Side-chain swaps in a nanobody modelled against mannitol dehydrogenase

An exposed phenylalanine, set in a helix among acidic side chains, marks the site examined here on the NADP-dependent mannitol dehydrogenase from Basidiomycota. Nearby loops contribute arginines, a lysine and several valines. The binder was a nanobody (VHH). All structures and binding effects described here were computed, and none was measured in an experiment.

Target sequence: MAPGFTISFVNKTIIVTGGNRGIGLAFTRAVAAAGANVAVIYRSAKDAVEVTEKVGKEFGVKTKAYQCDVSNTDIVTKTIQQIDADLGAISGLIANAGVSVVKPATELTHEDFKFVYDVNVFGVFNTCRAVAKLWLQKQQKGSIVVTSSMSSQIINQSSLNGSLTQVFYNSSKAACSNLVKGLAAEWASAGIRVNALSPGYVNTDQTAHMDKKIRDHQASNIPLNRFAQPEEMTGQAILLLSDHATYMTGGEYFIDGGQLIW

Starting nanobody: QVQLVESGGGLVQVGGSLRLSCVVSGSIFDDDTVGWYRQAPGKRREMVADIYYNDRTYYAGSVKGRFTISRDNAKKTSYLQMNNVKPEDTGVYYCRLYNFLSYWGQGTQVTVSS

Predicted starting complex, target first:
């Protein structure tokens, strides 16, 4: 019995930054389920090692957690080199690490800006650059998926609760989405593809604490009338990382339940 | 459920010291930013200090040099060390946890007396 359409990452290594929780963990699990060895990059959460090991055992692949502040160039460079040594040739990156500061604009500080931009903009660039340098040196093709957000294009709001006060997050994701276009253009001749994946509202442990009235109202502004599950982000990421997406580069792919078109 | 509980408030003499604590449950904590805010009677709530996951800090001008924010990730706790307190430091002090959402504690009263 022949299978239908399948995507396999057997004997490939995929890096997932922020891959230990939320949408990042869904990415980690999805690429592992497709047969990839997975390097999870995390900042400080102590459970990241245990979570990563559980994924490797569950799917029968090699996994390892690497503590690395993506905004630190030297640490990122060393970490990418160590991943290559530990897990084998890197074929893909999901640059998913991100942070936000929810404050009114009149209360935001320059330190809030540095915090958000160091991770969401420079950290994404830094990680992409480190992986691309390795690929260019080896004359190896590869695929990068950057987690942006629908907030790169629209502002989260409702008539019930007003605007979500995260102007540095929103602007950093717009910078992220544009960064993807520039990197895609520069690296296309080397066979390195770079694409953005832009989630809408997703049910995570953090959104589970949202006021039900507000959550239901936000969901009503989405054509599919619900928040996504983290796993619903993974199909597009798997496709973009695969050899079935060889003509896809420089794109931004929204997984937002249709929210942007309303 | 994310919960924040402040403690350590009370009466303190001008020029004295006091340490506030904020214990967080229901969150990983390690990657979150912790802020301290205060509200004097009849005034708007104002930012006092922030601490980020990498221990970088920010202080309002009115407390810089006198207050120190810190965190202990193992205990999921932030501290605000208040030194050389002044009458204008009187108010209810709130801790705030934020990342992609924002959470507040119940507050703890600090009263500075001569």
């Amino acid at each position: 019995m022949a299978p239908g359409f399948t995507i396999s990452f057997v004997n490939k290594t995929i890096i997932v930054t922020g891959g230990n929780r939320g949408i990042g963990l869904a990415f980690t699990r999805a690429v592992a389920a497709a047969g990839a060895n997975v390097a999870v990059i995390y900042r400080s959460a102590k459970d990241a090692v245990e979570v990563t090991e559980k994924v490797g055992k569950e799917f029968g692949v090699k996994t390892k957690a690497y503590q690395c502040d993506v905004s630190n160039t030297d640490i990122v460079t060393k970490t990418i080199q160590q991943i290559d040594a530990d897990l084998g040739a890197i074929s893909g990156l999901i640059a998913n690490a991100g942070v936000s500061v929810v404050k009114p604009a009149t209360e935001l500080t320059h330190e809030d800006f540095k915090f958000v931009y160091d991770v969401n903009v420079f950290g994404v660039f830094n990680t992409c650059r480190a992986v691309a340098k390795l690929w260019l040196q080896k004359q190896q093709k590869g695929s990068i998926v950057v987690t942006s957000s629908m907030s790169s294009q629209i502002i989260n709001q409702s008539s019930l609760n007003g605007s979500l006060t995260q102007v540095f997050y929103n602007s950093s994701k717009a910078a992220c989405s544009n960064l993807v276009k520039g990197l895609a253009a520069e690296w296309a001749s080397a066979g390195i593809r770079v694409n953005a994946l832009s989630p809408g509202y997703v049910n995570t442990d953090q959104t589970a604490h949202m006021d039900k009235k507000i959550r239901d109202h936000q969901a009503s502004n989405i054509p599919l009338n619900r928040f996504a599950q983290p796993e619903e982000m993974t199909g597009q990421a798997i496709l973009l990382l695969s050899d079935h997406a060889t003509y896809m580069t420089g794109g931004e792919y929204f997984i937002d339940g249709g929210q942007l078109i309303w | 459920q994310v919960q924040l509980v402040e403690s350590g408030g009370g009466l303190v003499q001008v020029g004295g010291s006091l340490r506030l604590s904020c214990v967080v449950s229901g969150s990983i904590f390690d990657d979150d930013t912790v802020g301290w805010y205060r509200q004097a009677p009849g005034k708007r709530r104002e930012m006092v200090a922030d601490i980020y996951y990498n221990d970088r800090t920010y202080y309002a001008g009115s407390v810089k040099g006198r207050f120190t924010i810190s965190r202990d990730n193992a205990k999921k706790t932030s501290y605000l060390q208040m030194n050389n307190v002044k009458p204008e430091d009187t108010g209810v002090y709130y801790c705030r946890l934020y990342n992609f959402l924002s959470y507040w504690g119940q507050g703890t009263q600090v009263t500075v007396s001569s």

Residues are numbered sequentially along each chain, without an antibody numbering scheme. In the starting model, the nanobody's CDR1 lay against target Arg21 and the loop from Arg43 to Ala45. CDR2 faced the helix bearing target Glu111, Asp112, Phe115 and Asp118, while CDR3 followed the target loop from Val99 to Lys103. Each variant was made from the best design so far, the incumbent, and compared with it. All swaps were in the nanobody.

1. Y53D gave a predicted loss. In CDR2, Tyr53 had rested against target Arg43, Asp69 and Phe115 and formed a hydrogen bond with Asp69. The variant could not be placed reliably on the target, so its contacts were unknown. Although aspartate might pair with an arginine, it would also bring negative charge close to target Asp69, a plausible source of repulsion. The starting design remained the incumbent.

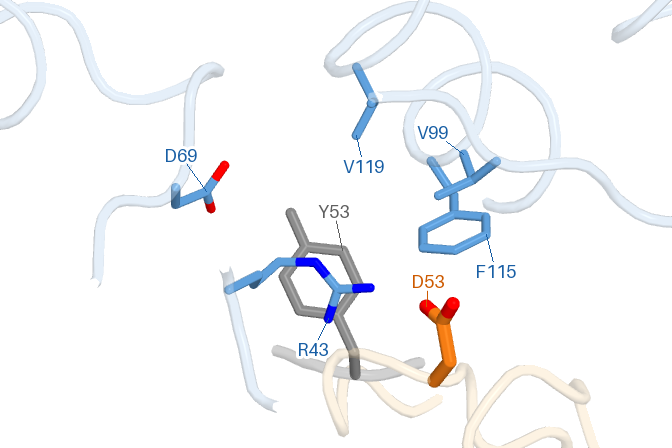
Y53D beside target Arg43, Asp69 and Phe115, with the old side chain in gray, the new one in orange and target residues in blue. The close-ups each come from a single predicted structure, whose polar contacts are dashed; the text counts only contacts that most of the models share.

2. I28W/L101I left the ranking essentially unchanged. Ile28 in CDR1 had touched target Arg21 and Ala45, whereas the larger tryptophan lay against Arg21 and Asp205. In CDR3, Leu101 had only grazed its neighbours, and isoleucine made fuller contact with target Met210. Elsewhere, nanobody Tyr52 lost its packing and backbone hydrogen bond with target Asp112, and nanobody Asp30 no longer packed against target Ser44. These changes may have offset one another, and neither swap was kept.

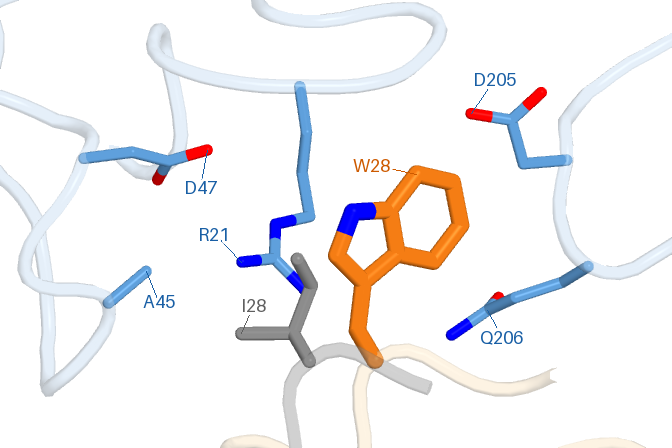
I28W with target Arg21, Ala45 and Asp205.

3. For Y58S/Y98V, the predicted effect was strongly negative. Tyr58 in CDR2 had covered target Thr109 and Glu111. Tyr98 in CDR3 had lain against target Val101 and Lys103, with a hydrogen bond to the lysine. No dependable model of the new complex emerged. A short, branched valine would probably cover less of that loop than a ring did, but the cost could not be divided between the swaps, and both were discarded.

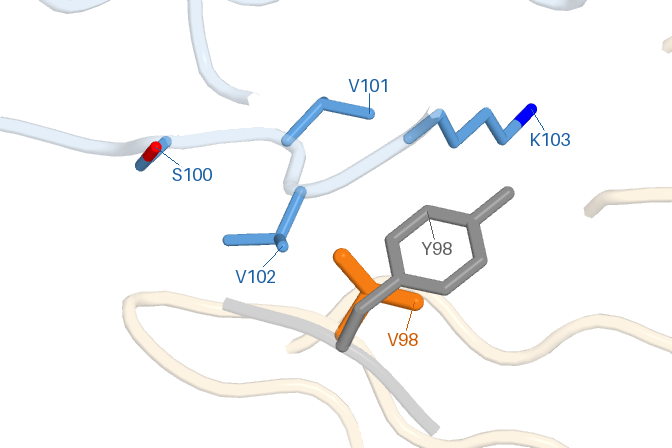
Y98V next to target Val101, Val102 and Lys103.

4. Y58R/L101F ranked lower than the incumbent. Arginine replaced the tyrosine over target Thr109 and Glu111, and phenylalanine replaced a leucine that lay loosely near target Val102, Gln206, Thr207 and Met210. The binding arrangement was uncertain, leaving no evidence that the arginine reached the glutamate. Either the long charged chain or the rigid ring may have fitted poorly. The incumbent was retained.

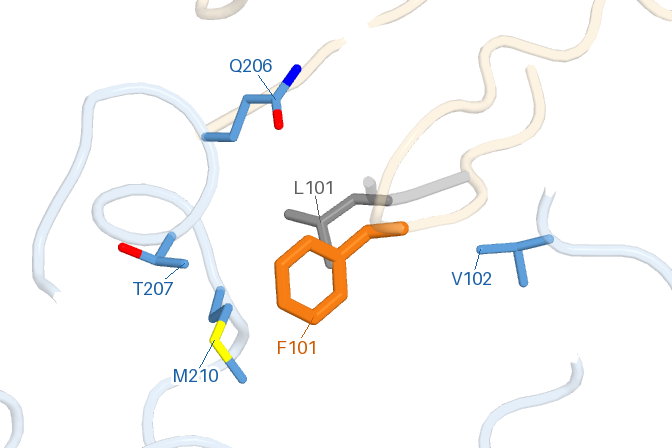
L101F among target Val102, Gln206, Thr207 and Met210.

5. D50A alone produced a large predicted loss and was rejected. Asp50 in CDR2 had formed a salt bridge with target Lys103 while sitting close to the like charge of target Asp112. Alanine would remove both the attraction and the repulsion. The variant's position on the target was unresolved, but the outcome suggested that pairing with the lysine was worth considerably more than relief from the neighbouring acid.

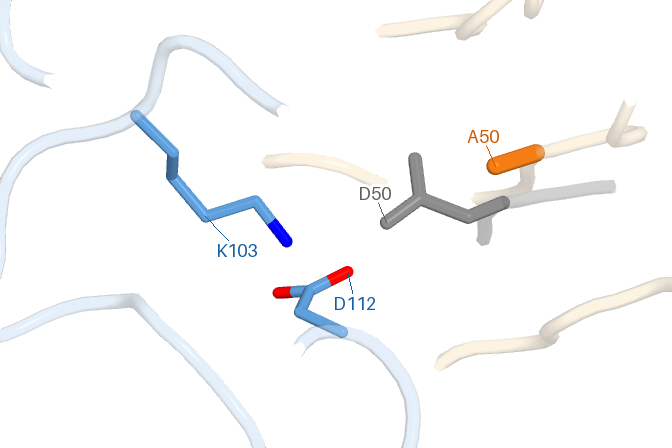
D50A with target Lys103 and Asp112.

6. The ranking fell with R56A/Y98F. Arg56 in CDR2 had made a salt bridge with target Asp118, which alanine cannot form. Phenylalanine at nanobody position 98 preserved the ring but lacked the hydroxyl available for bonding to target Lys103. With no trustworthy structure, the loss of either polar interaction remained a possible cause. The starting design stayed in place.

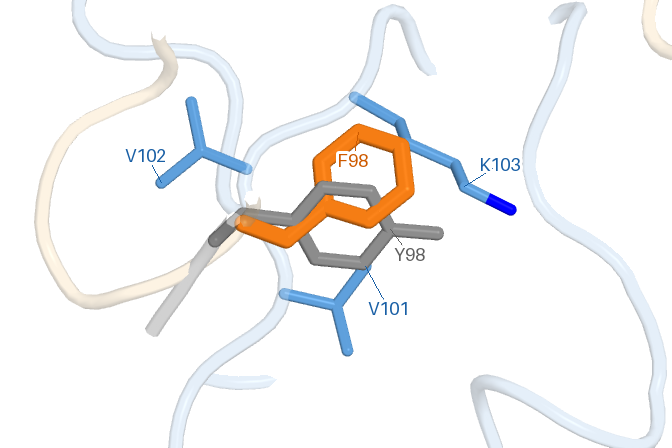
Y98F beside target Val101 and Lys103.

7. I28F yielded a predicted gain. The phenylalanine retained contact with target Arg21 and exchanged Ala45 for Asp205. Nanobody Asp30 gained a salt bridge to target Arg21, and nanobody Tyr53 reached target Val99. In return, nanobody Asp31 stopped packing against target Arg43, and nanobody Tyr103 lost its hydrogen bond to the backbone of target Gln206. A flat ring can lie favorably along an arginine side chain, and it may have helped CDR1 settle there. Tryptophan had reached the same residues in variant 2, alongside another swap, so these contacts alone did not explain the difference. The I28F design became the incumbent.

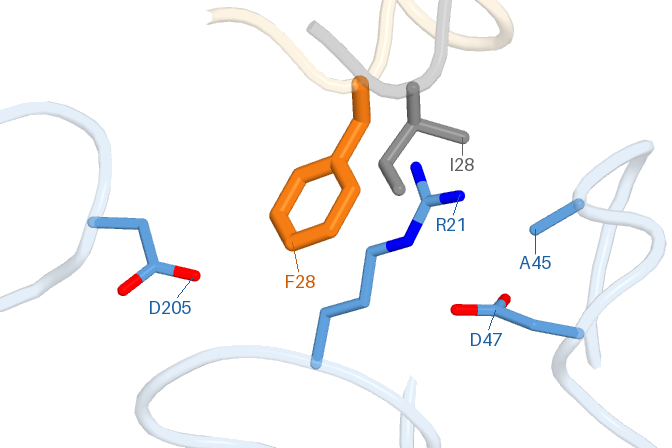
I28F with target Arg21, Ala45 and Asp205.

8. D31W/D50E ranked far lower. Asp31 in CDR1 had formed salt bridges with target Arg21 and Arg43, and tryptophan substituted a bulky, neutral group for that charge. Glutamate at nanobody position 50 kept its charge but lengthened the side chain between target Lys103 and Asp112. The complex could not be modelled with confidence. Lost charge pairing in CDR1, altered geometry in CDR2, or both could have been responsible, and neither swap was carried forward.

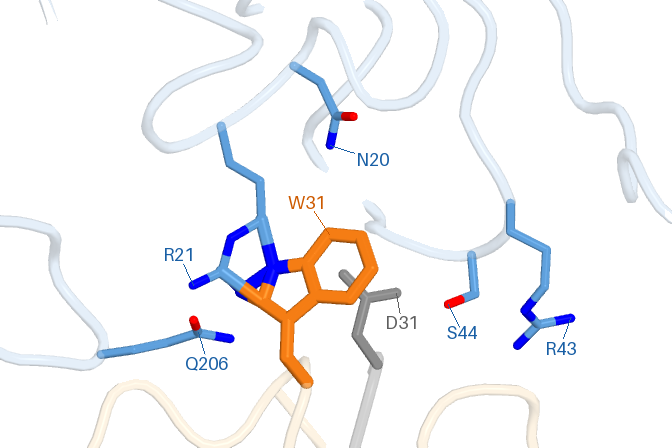
D31W near target Arg21, Arg43 and Ser44.

9. A large predicted loss followed T33E/Y53R. Thr33 in CDR1 had been in marginal contact with target Val101 and Phe115, and Tyr53 in the incumbent lay against target Arg43, Val99 and Phe115. Both swaps introduced charge beside largely nonpolar surface, and the new arginine would also approach the positive charge of target Arg43. These explanations remained inferences, since the variant had no well-defined placement. The incumbent was unchanged.

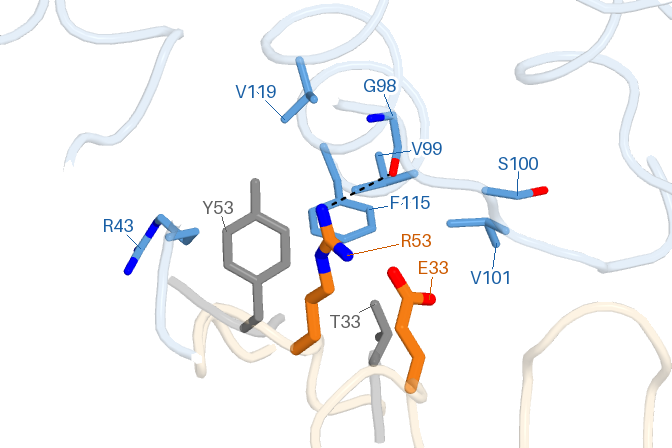
T33E/Y53R with target Arg43, Val99, Val101 and Phe115.

10. F28Y/Y53R also had a strongly negative predicted effect and was set aside. The first swap added a hydroxyl to the ring lying against target Arg21 and Asp205, and the second again put arginine near target Arg43. No reliable contacts could be assigned. Arg53 was common to this variant and the previous one, which made it the likelier cause, although it was never tested alone and the hydroxyl's effect remained unknown.

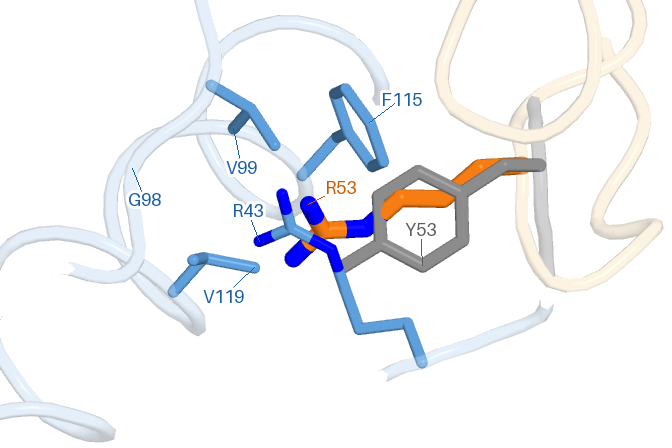
Y53R near target Arg43, Val99 and Phe115, with the variant laid onto the earlier design's pose.

11. With D50K/R56E, the design dropped far below the incumbent. Asp50 had paired with target Lys103, and Arg56 by this stage bridged to target Glu111 as well as Asp118. Reversing both charges would set lysine against lysine and glutamate against an acidic helix. Although the variant's orientation was uncertain, the result was consistent with a need for complementary charges across CDR2. Both original residues were kept.

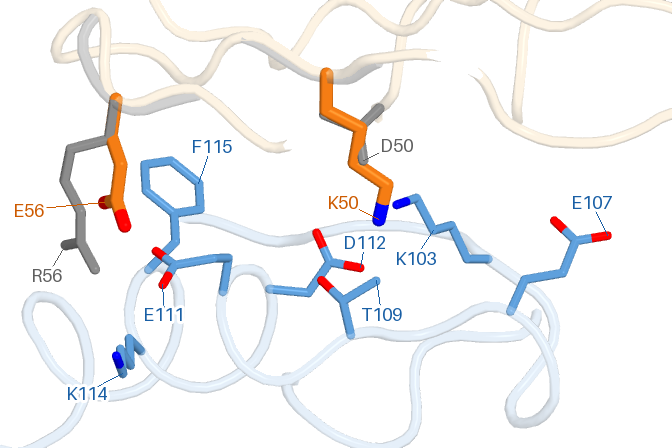
D50K/R56E with target Lys103, Glu111 and Asp112, the variant being laid onto the earlier design's pose.

12. Y53S/L101M ranked higher. Serine gave up the tyrosine's packing against target Arg43, Val99 and Phe115 and instead formed a hydrogen bond with Arg43, while neighbouring nanobody Asn54 came into contact with Phe115. Methionine at nanobody position 101 settled against target Met210, which leucine had only brushed. Position 53 therefore did not require a ring, and a small, neutral polar group may have suited it better than either charge tried earlier. The contribution of each swap was not isolated, and both entered the new incumbent.

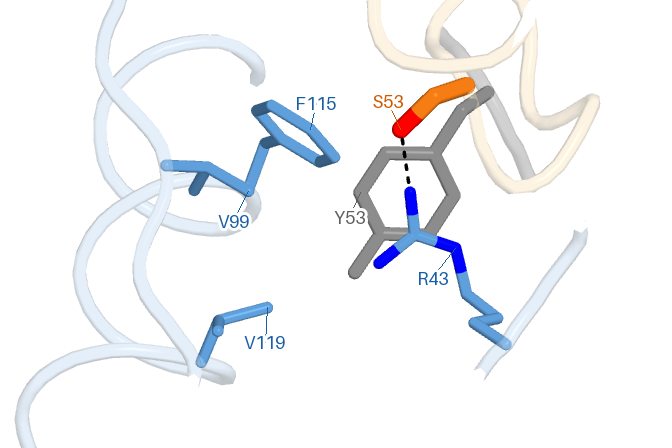
Y53S with target Arg43, Val99 and Phe115.

13. The predicted loss for N54M/R96Y was large. Asn54 in CDR2 had been touching target Phe115. Arg96 in CDR3 had combined a salt bridge to target Glu107 with a hydrogen bond to the backbone of target Val102. Tyrosine could not reproduce that charged interaction, which offered a likely explanation, though the methionine may also have disturbed CDR2. The modelling did not settle on a credible complex, and the swaps were dropped.

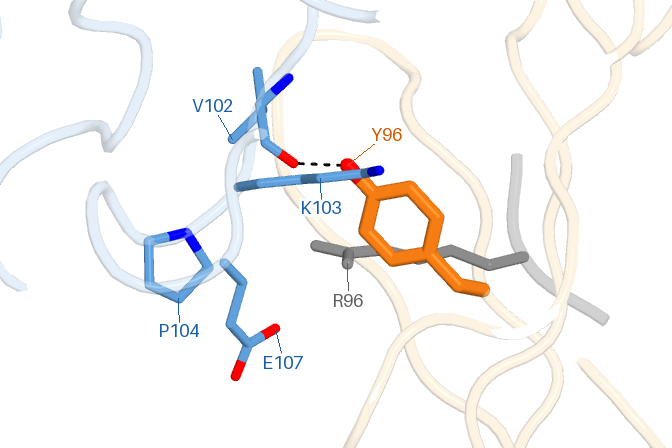
R96Y beside target Val102, Lys103 and Glu107.

14. For D31E/Y58N, the predicted effect was positive. Glutamate in CDR1 preserved the aspartate's salt bridge with target Arg21 and also lay along that side chain, probably helped by its extra methylene. Asparagine in CDR2 maintained contact with target Glu111 and replaced the tyrosine's packing against target Thr109 with a hydrogen bond. Nanobody Met101 lost its contact with target Met210, suggesting that this contact was dispensable. Either swap could have supplied the gain, and the pair was carried forward.

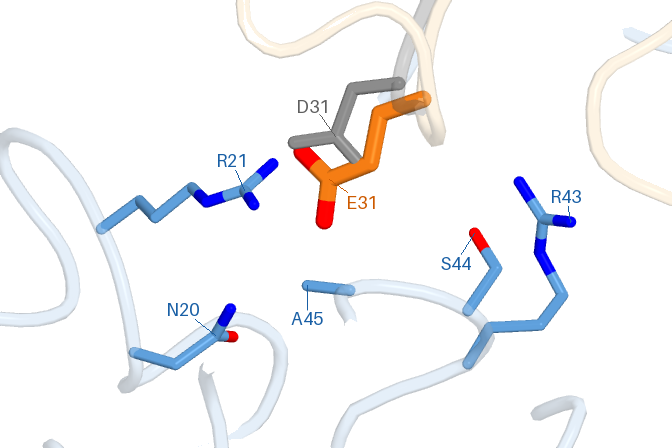
D31E with target Arg21, Arg43 and Ser44.

15. S102D resulted in a predicted loss. Like the serine before it, the aspartate in CDR3 touched target Val102, but it placed a charge against a nonpolar side chain. Nanobody Arg96 lost its hydrogen bond to the backbone of that valine. Farther away, nanobody Asp30 lost its backbone hydrogen bond to target Ser44 and its contact with target Ala45. The cost of partly burying an acid may have shifted the whole interface, and serine was retained.

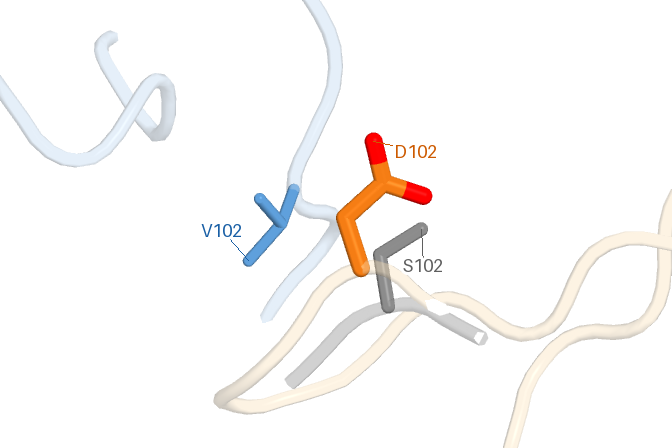
S102D against target Val102.

The best design overall was variant 14, carrying I28F/D31E/Y53S/Y58N/L101M. It ranked far higher than the starting nanobody, and its predicted interface was of moderate confidence.

Final nanobody: QVQLVESGGGLVQVGGSLRLSCVVSGSFFDEDTVGWYRQAPGKRREMVADIYSNDRTNYAGSVKGRFTISRDNAKKTSYLQMNNVKPEDTGVYYCRLYNFMSYWGQGTQVTVSS

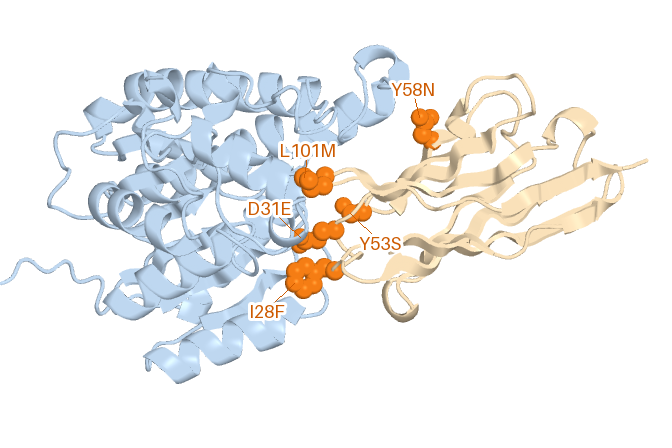
The final complex, with the target in pale blue, the nanobody in pale orange and side chains that differ from the start as orange spheres.

The predictions favored a binder that matched this target's charges locally. Nanobody Asp50 opposite target Lys103 had the clearest support, since removing that side chain alone was very costly. Arg56 facing target Glu111 and Asp118, and Arg96 facing target Glu107, also appeared worth keeping, although they were changed only in paired swaps. Around target Arg21, the favored arrangement was phenylalanine at nanobody position 28 with acids at positions 30 and 31.

Aromatic residues supplied much of the remaining modelled contact. Nanobody Tyr98 covered target Val101 and Lys103, Tyr52 lay along the helix bearing target Phe115, and Phe100 met target Val99, Ser100, Tyr169 and Gln206. The last two nanobody residues were never varied. Small, neutral hydrogen-bonding residues were accommodated at position 53, facing target Arg43, and position 58, facing target Thr109, each as part of a paired swap. The predictions argued against removing or reversing the established charge pairs, placing either charge at nanobody position 53, or putting an acid at position 102 against the target's valine.